Student: The starting design is an 87-residue helical minibinder, and its target is an aromatic ring hydroxylase from Candidatus Marsarchaeota.

Binder: SELDDEERRYLRKYGDPIRRDPRGSIAELLEAAPFWNRDVREYSPSPEKVRRFERIQRDFLRRLRAARTPEEVMAAIIRFWRALRAQ

Target: MDSQALTPEKEKLKQKIIEALKNCYDPEIPINIVDLGLVYDININENNEVFLRIGLTAPGCPVGYLLEEEVIQEVSKIPEVKSVQVEIARTPAWTPDRMSEEAKRQLGLL

In silico complex, binder last:
């Protein structure tokens, strides 16, 4: 059942994780990381252990650990989540094309 | 004027790091600026929006370099955000 596609239960959990990630902000631009397109991967295994890949708007950002801590904190609030691990992804490089239309509008890029 | 909900959430999360090390926070923001300039120049739909971004960013960086307190750093950040959103 869980071999190739998310079950309805895991899909609901994924949506809860996305909503939690909207409370996490880039340290340099005060827009949430979902709208910035920084959430590269959300993986949930059969034990509800969550693995996230999160990009950064600037390569080598020294405060990336603060974002990592914030993401872990917010996602861990979800009762179904057994554990959270976050990788700060260096590839692919983030570009503004990853931003939602709303985020682009907020920054005057539309 | 008063902070909106997004501004309050941002400052709640990053206000303490800025208070603990305001000089380090300034250095990080200054270090990130060239990457944003490159990205805006390459991905913006118009030269006019690029020039507007660059003008707003120059004001921001000037205020960061002049800041003497964590509160002045945070005020510069919020002013930058508001200027970008005001179009």
């Amino acid at each position: 059942m869980d071999s190739q596609a998310l079950t309805p239960e895991k899909e609901k959990l994924k949506q809860k994780i996305i909503e939690a990630l909207k409370n996490c902000y880039d340290p340099e631009i005060p827009i949430n990381i979902v709208d910035l397109g920084l959430v590269y991967d959300i993986n949930i295994n059969e034990n509800n252990e969550v693995f996230l890949r999160i990009g950064l708007t600037a390569p080598g950002c020294p405060v990336g650990y603060l974002l990592e801590e914030e993401v872990i904190q917010e996602v861990s609030k979800i009762p179904e989540v057994k554990s959270v691990q976050v990788e700060i992804a260096r590839t692919p490089a983030w570009t503004p094309d990853r931003m939602s239309e709303e985020a682009k509008r907020q920054l005057g890029l539309l | 004027s008063e902070l909106d909900d997004e501004e309050r959430r941002y400052l709640r999360k990053y206000g303490d790091p800025i208070r603990r090390d305001p000089r380090g926070s300034i250095a990080e923001l200054l270090e990130a600026a060239p990457f944003w300039n490159r990205d805006v120049r390459e991905y913006s739909p118009s030269p006019e929006k690029v020039r507007r971004f660059e003008r707003i960013q120059r004001d921001f960086l000037r205020r960061l370099r002049a800041a003497r307190t964590p509160e002045e750093v945070m005020a510069a950040i919020i002013r930058f955000w508001r200027a970008l959103r005001a179009q």

How does the binder sit?

Tutor: At the outset it has no reliably predicted position on the target. Every structure and binding verdict here comes from computation, not experiment. Each step is compared with the incumbent, the best design so far.

Student: What does Y43->R do in the binder's second helix?

Tutor: It comes out behind in the prediction. An aromatic ring gives way to a positive charge, but neither version is placed reliably enough for contacts to explain why.

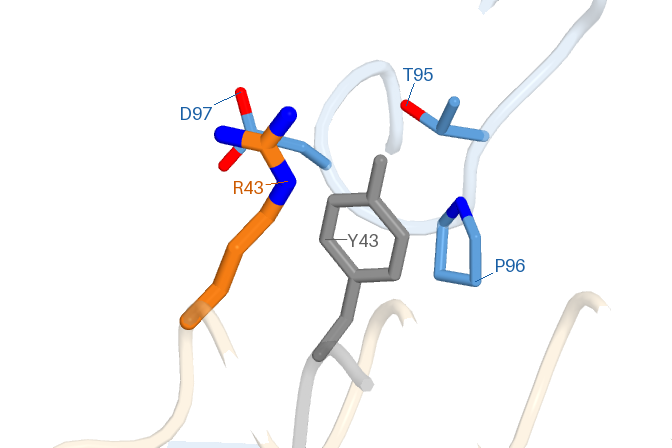
Y43->R near target T95, P96 and D97, with the old side chain gray, the new one orange and target residues blue. These views use one predicted model apiece and draw its polar contacts as dashes; the discussion ignores those that don't recur across predictions.

Student: And R9->E, in the first helix?

Tutor: This charge reversal is predicted to impair binding. The binder's placement remains uncertain, so no particular contact can be blamed.

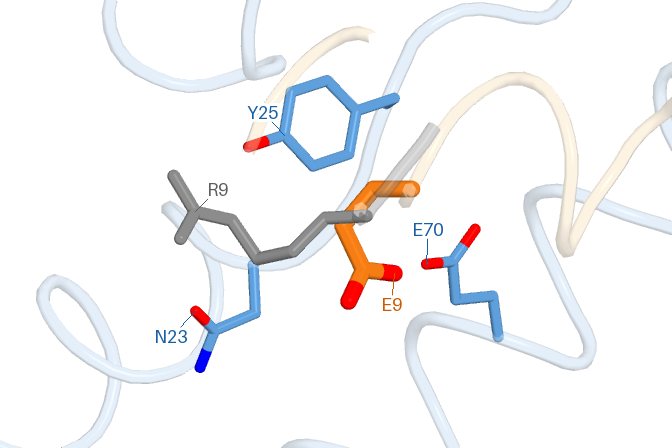
R9->E beside target N23, Y25 and E70.

Student: What about K13->E, a turn further along?

Tutor: It also falls behind in the prediction. Positive again becomes negative, with no trustworthy interface to interpret.

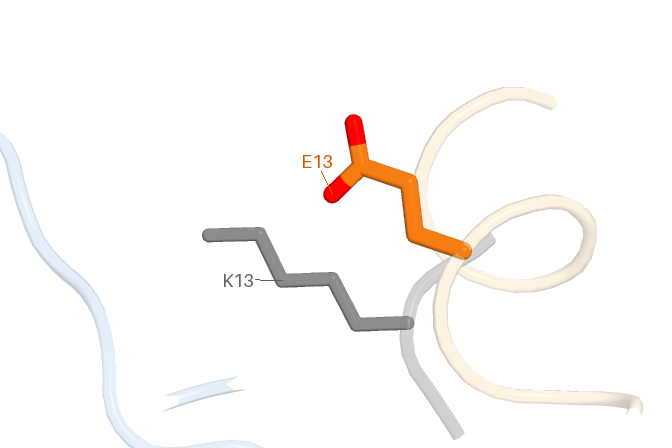
K13->E, with the old binder laid onto the new pose and no target residue near enough to draw.

Student: How does L84->F fare in the fourth helix?

Tutor: It is predicted to impair binding. The larger, aromatic side chain leaves the docking unresolved, and the start remains the incumbent.

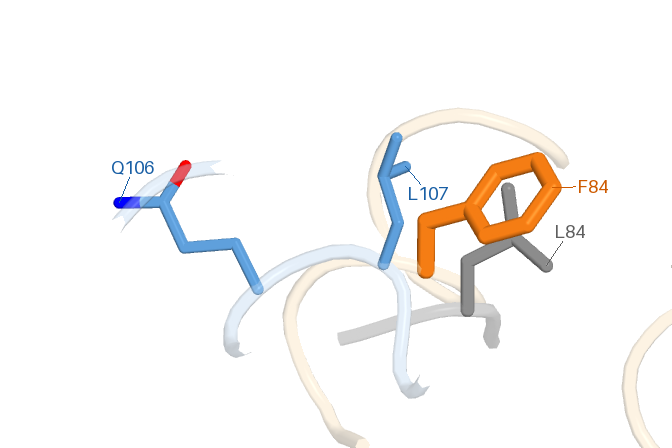
L84->F near target Q106 and L107.

Student: What happens with D39->V, in the second helix?

Tutor: It comes out far ahead in the prediction and becomes the incumbent. The binder now has a well-defined position, with V39 against target P96. Valine plausibly suits proline's nonpolar ring, whereas burying a charged aspartate there would be costly.

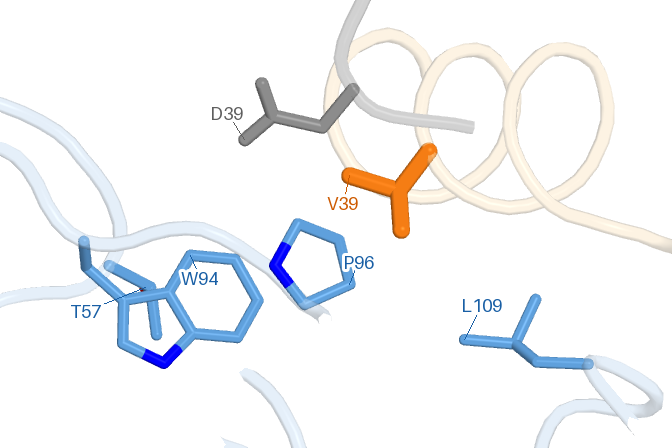
D39->V among target T57, W94, P96 and L109.

Student: How about Y14->N + P45->F + F53->V?

Tutor: The trio is predicted to impair binding greatly. In the incumbent, binder Y14 lies against target Y25 and P27 and hydrogen-bonds to E70 and the Y25 backbone. Binder P45, in a loop, touches target L109 and L110, while F53, in the third helix, meets target L107. After the swaps, reliable docking disappears. Losing those aromatic contacts may matter, but no swap is isolated.

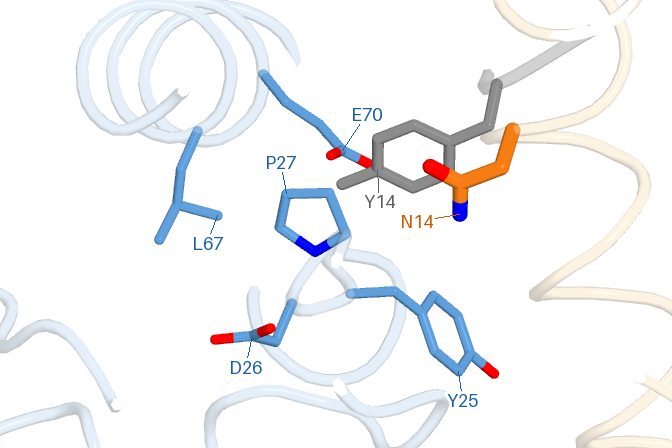
Y14->N near target Y25, D26, P27, L67 and E70.

Student: Back at position 9, what does R9->F give?

Tutor: The prediction is about level, so the incumbent stays. Phenylalanine still touches target N23 and adds Y25, but the hydrogen bond to N23 goes, as does binder E6's bond to Y25. Added packing may offset the lost bonds.

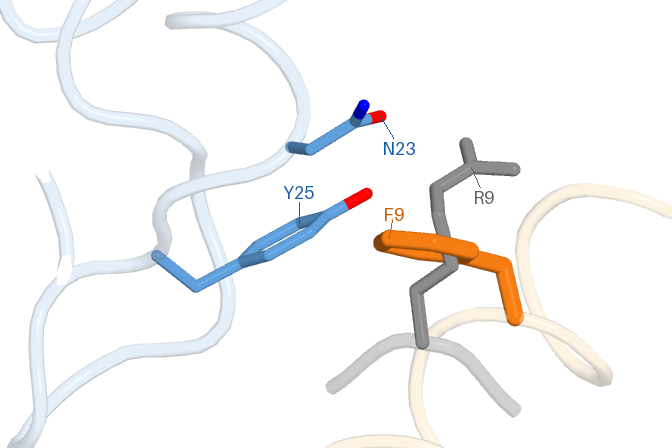
R9->F beside target N23 and Y25.

Student: And L84->K?

Tutor: It comes out behind in the prediction. Leucine rests on target Q106 and L107, while lysine meets I29, I31 and L107, probably poor company for a charge. Binder K13 also loses its salt bridge to target E70 and its bond to the N23 backbone.

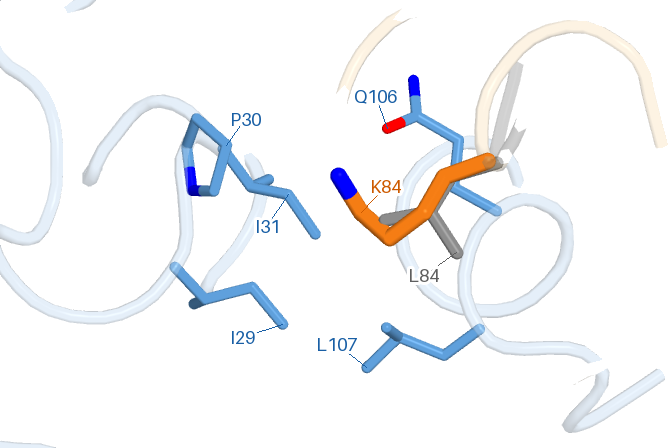
L84->K among target I29, P30, I31, Q106 and L107.

Student: What does Y10->A do in the first helix?

Tutor: It is predicted to impair binding. Tyrosine covers target Y25 and P30, but alanine reaches only Y25, and nearby backbone hydrogen bonds rearrange. A methyl group seems too small for this patch.

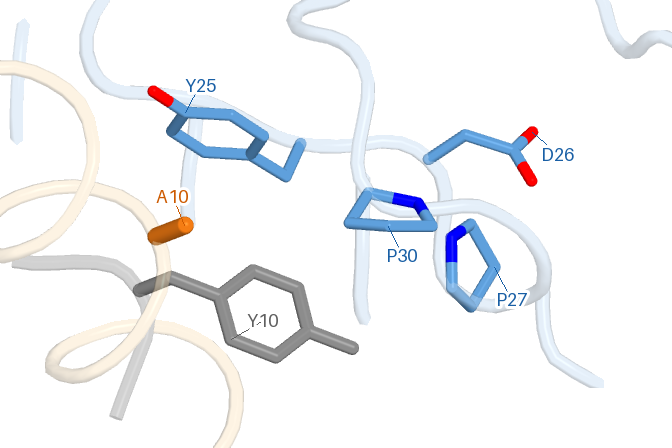
Y10->A near target Y25, D26, P27 and P30.

Student: How does Y14->E + E28->A + W36->F fare?

Tutor: This step lands behind in the prediction. Binder E14 gives up tyrosine's packing and hydrogen bonds and sits near target E70, which probably repels it. Binder A28 loses only a glancing touch on target V63. Binder F36 keeps target I29, T57 and L107 but misses W94. The blame cannot be divided from this step alone.

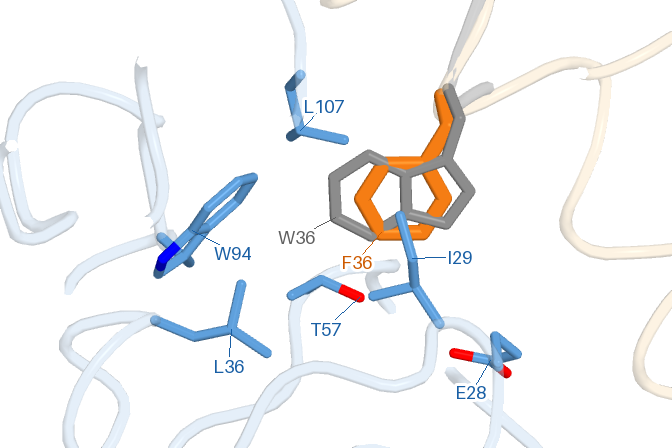
W36->F, from the combined step, among target E28, I29, L36, T57, W94 and L107.

Student: And W36->F by itself?

Tutor: Alone, it is also predicted to impair binding. From the second helix, tryptophan spans target I29, T57, W94 and L107, whereas phenylalanine here reaches only I29 and T57. Binder E6 and K13 lose hydrogen bonds too, and L84 leaves target L107. The broader ring seems needed to bridge this surface.

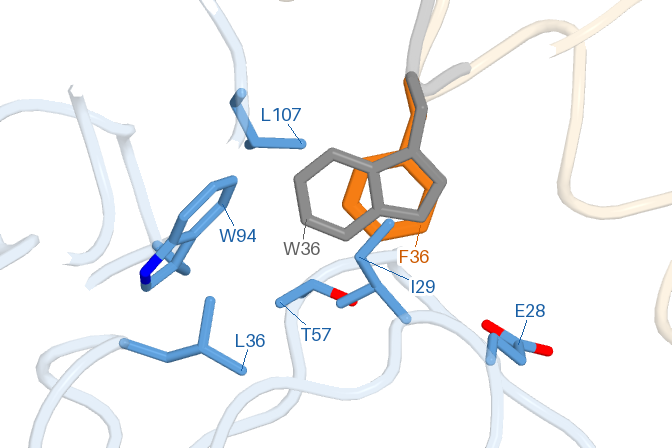
W36->F alone among target E28, I29, L36, T57, W94 and L107.

Student: What about its neighbor, F35->L?

Tutor: The prediction puts it behind. Phenylalanine touches target T57 and W94, and leucine keeps only T57. As at position 36, a smaller hydrophobic side chain loses W94, suggesting that reaching this ring matters.

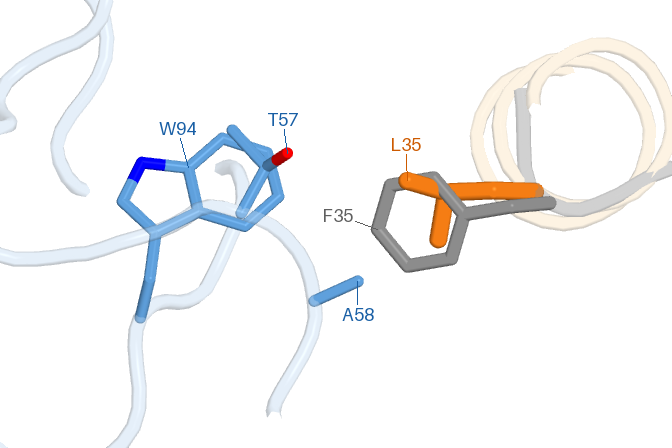
F35->L beside target T57, A58 and W94.

Student: What comes of K13->Q?

Tutor: It is predicted to improve binding and joins V39 in the incumbent. Lysine forms salt bridges with target E70 and E74 and bonds to the N23 backbone. Glutamine instead bonds to the target's Y25 backbone and lies against Y25 and E70. Binder R12 takes over both salt bridges, and Y10 gains a bond to the target's P27 backbone. These gains apparently outweigh the bonds lost from binder E6 to target Y25 and from binder Y14 to target E70.

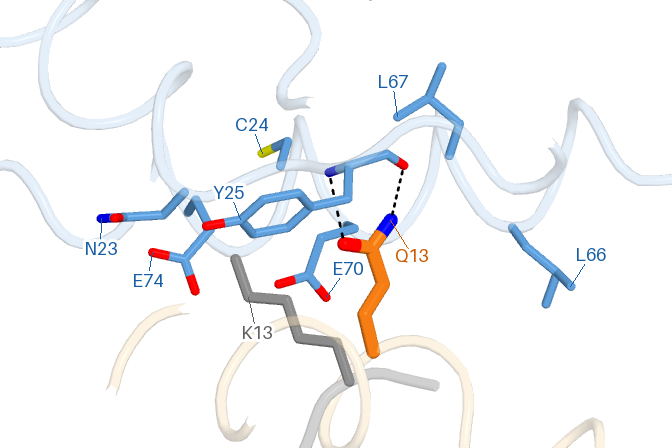
K13->Q with nearby target residues including N23, Y25, E70 and E74.

Student: And E6->V, early in the first helix?

Tutor: It comes out behind in the prediction. Valine sits against target Y25, which glutamate only grazes, while binder L84 loses target I29. The local contacts do not explain the decline.

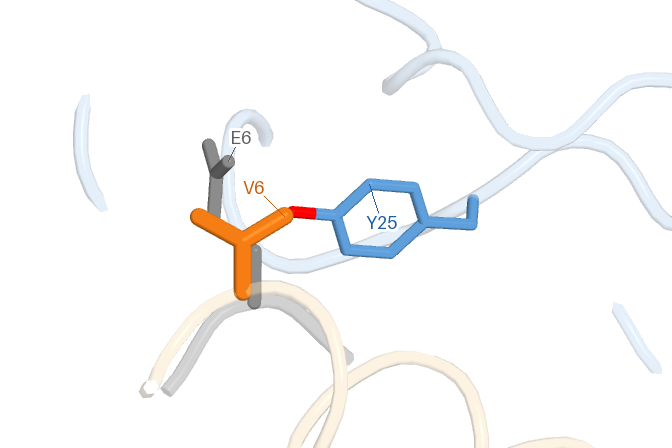
E6->V beside target Y25.

Student: How about E6->A + P45->D + W81->M?

Tutor: Together they come out ahead in the prediction, and all enter the incumbent. Binder A6 still grazes target Y25, and D45 gives up proline's contacts with target L109 and L110. In the fourth helix, M81 keeps tryptophan's packing against target Y25 and P30 without its bond to the P30 backbone. Binder L84 trades target L107 for P30, and the E28 residues of the two chains draw close. These contacts offer no clear reason for the gain, and no single swap earns the credit.

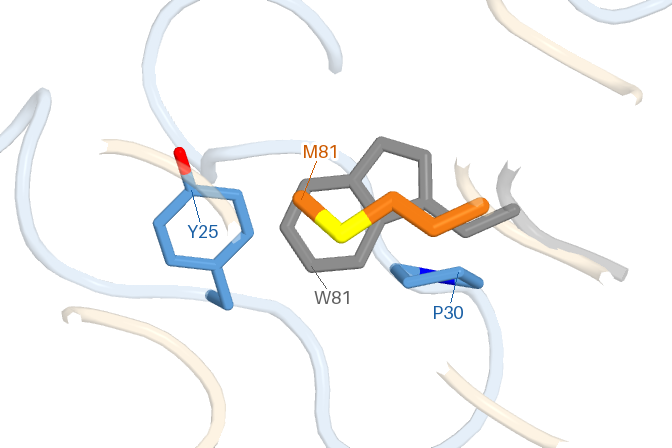
W81->M beside target Y25 and P30.

Student: What does R9->N + W36->I + L84->R do?

Tutor: The combination is predicted to impair binding. Binder N9 touches target N23 and Y25 but lacks arginine's bond to N23. Binder I36 keeps only target I29, losing T57, W94 and L107. Binder R84 trades target I29 for I31 and bonds to the P30 backbone. Shrinking position 36 and charging 84 both echo earlier setbacks, though their shares here are unknown.

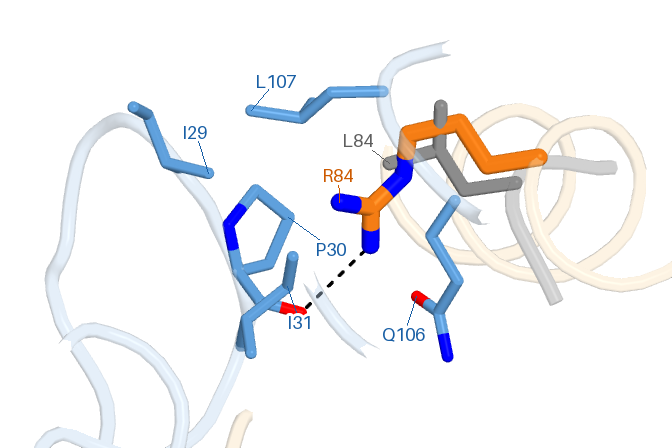
L84->R among target I29, P30, I31, Q106 and L107.

Student: What about Y10->I?

Tutor: Predicted binding is essentially unchanged, and the incumbent keeps tyrosine. Isoleucine loses the bond to the target's P27 backbone and binder Y14's contacts shift, but unlike alanine it covers both target Y25 and P30. That coverage may matter more than the bond.

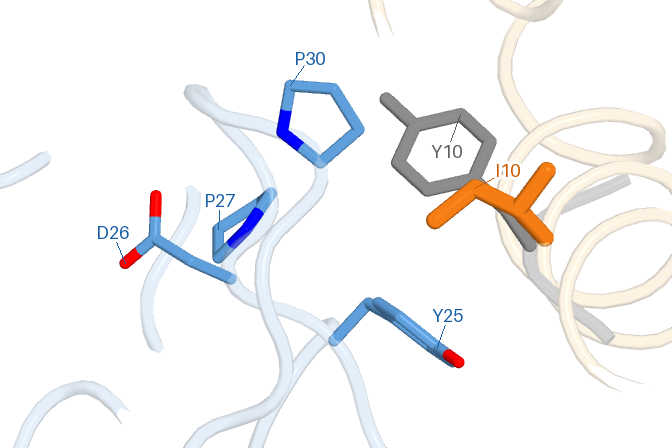
Y10->I near target Y25, D26, P27 and P30.

Student: And E28->A + L29->M + A32->K, in the second helix?

Tutor: They come out about even in the prediction and are not carried forward. Binder A28 removes a like charge near target E28, while K32 forms a salt bridge with that glutamate and a hydrogen bond to target T57. Binder M29, however, only skims target P27 and E28, where leucine rests against E28. Looser packing, or the cost of stripping water from charges, may cancel the benefit.

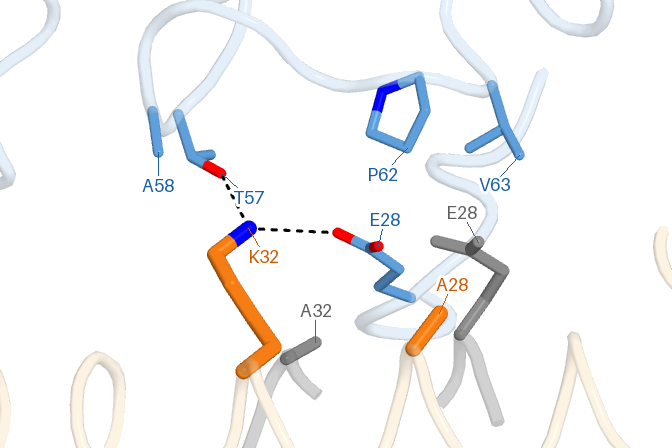
A32->K + E28->A near target E28, T57, A58, P62 and V63.

Student: How does Y10->E fare?

Tutor: It falls far behind in the prediction. Glutamate touches and hydrogen-bonds to target Y25 but loses P30 and the P27 backbone. Binder R12 also loses its salt bridge to target E70, and Y14 its bond to the target's Y25 backbone. Taken with alanine and isoleucine, this suggests position 10 needs uncharged bulk that reaches P30.

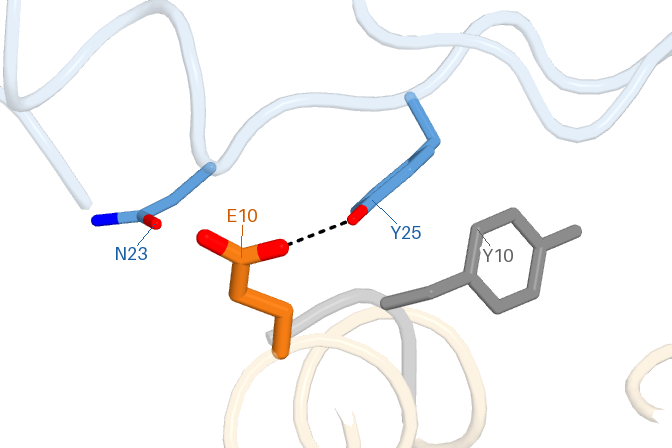
Y10->E near target N23 and Y25, with the old binder laid onto the new pose.

Student: Which design is best overall?

Tutor: The one carrying E6->A + K13->Q + D39->V + P45->D + W81->M, which is far ahead of the start in the prediction and has a confidently modelled interface.

Its sequence: SELDDAERRYLRQYGDPIRRDPRGSIAELLEAAPFWNRVVREYSDSPEKVRRFERIQRDFLRRLRAARTPEEVMAAIIRFMRALRAQ

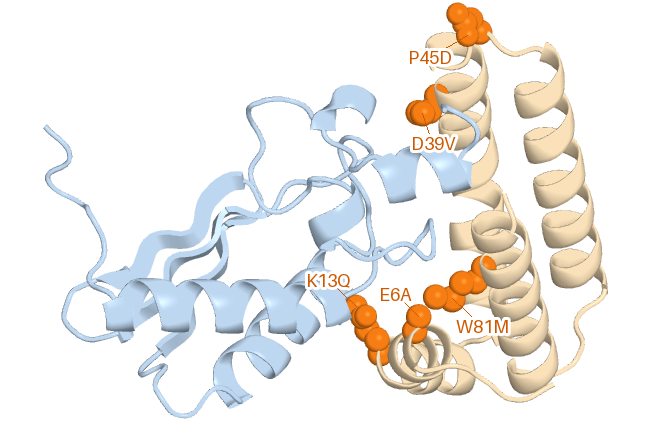
The whole final complex, with the target pale blue, the binder pale orange and side chains that differ from the start as orange spheres.

Student: So what does this target want from a binder?

Tutor: The predictions favor covering two largely nonpolar patches. Around target T57, W94, P96 and L107, they prefer large aromatics at binder 35 and 36, and valine over aspartate at 39. On the target loop from Y25 to P30, they favor tyrosine or isoleucine at binder 10 and glutamine at 13 to bond with the backbone, while binder R12 pairs with target E70 and E74. Binder Y14, F53, F80, M81 and L84 add packing, though of these only position 84 is varied alone.

The predictions argue against shrinking 35 or 36, placing alanine or glutamate at 10, or putting a positive charge at 84. An extra contact or salt bridge does not guarantee better predicted binding, so preserving that packing comes first.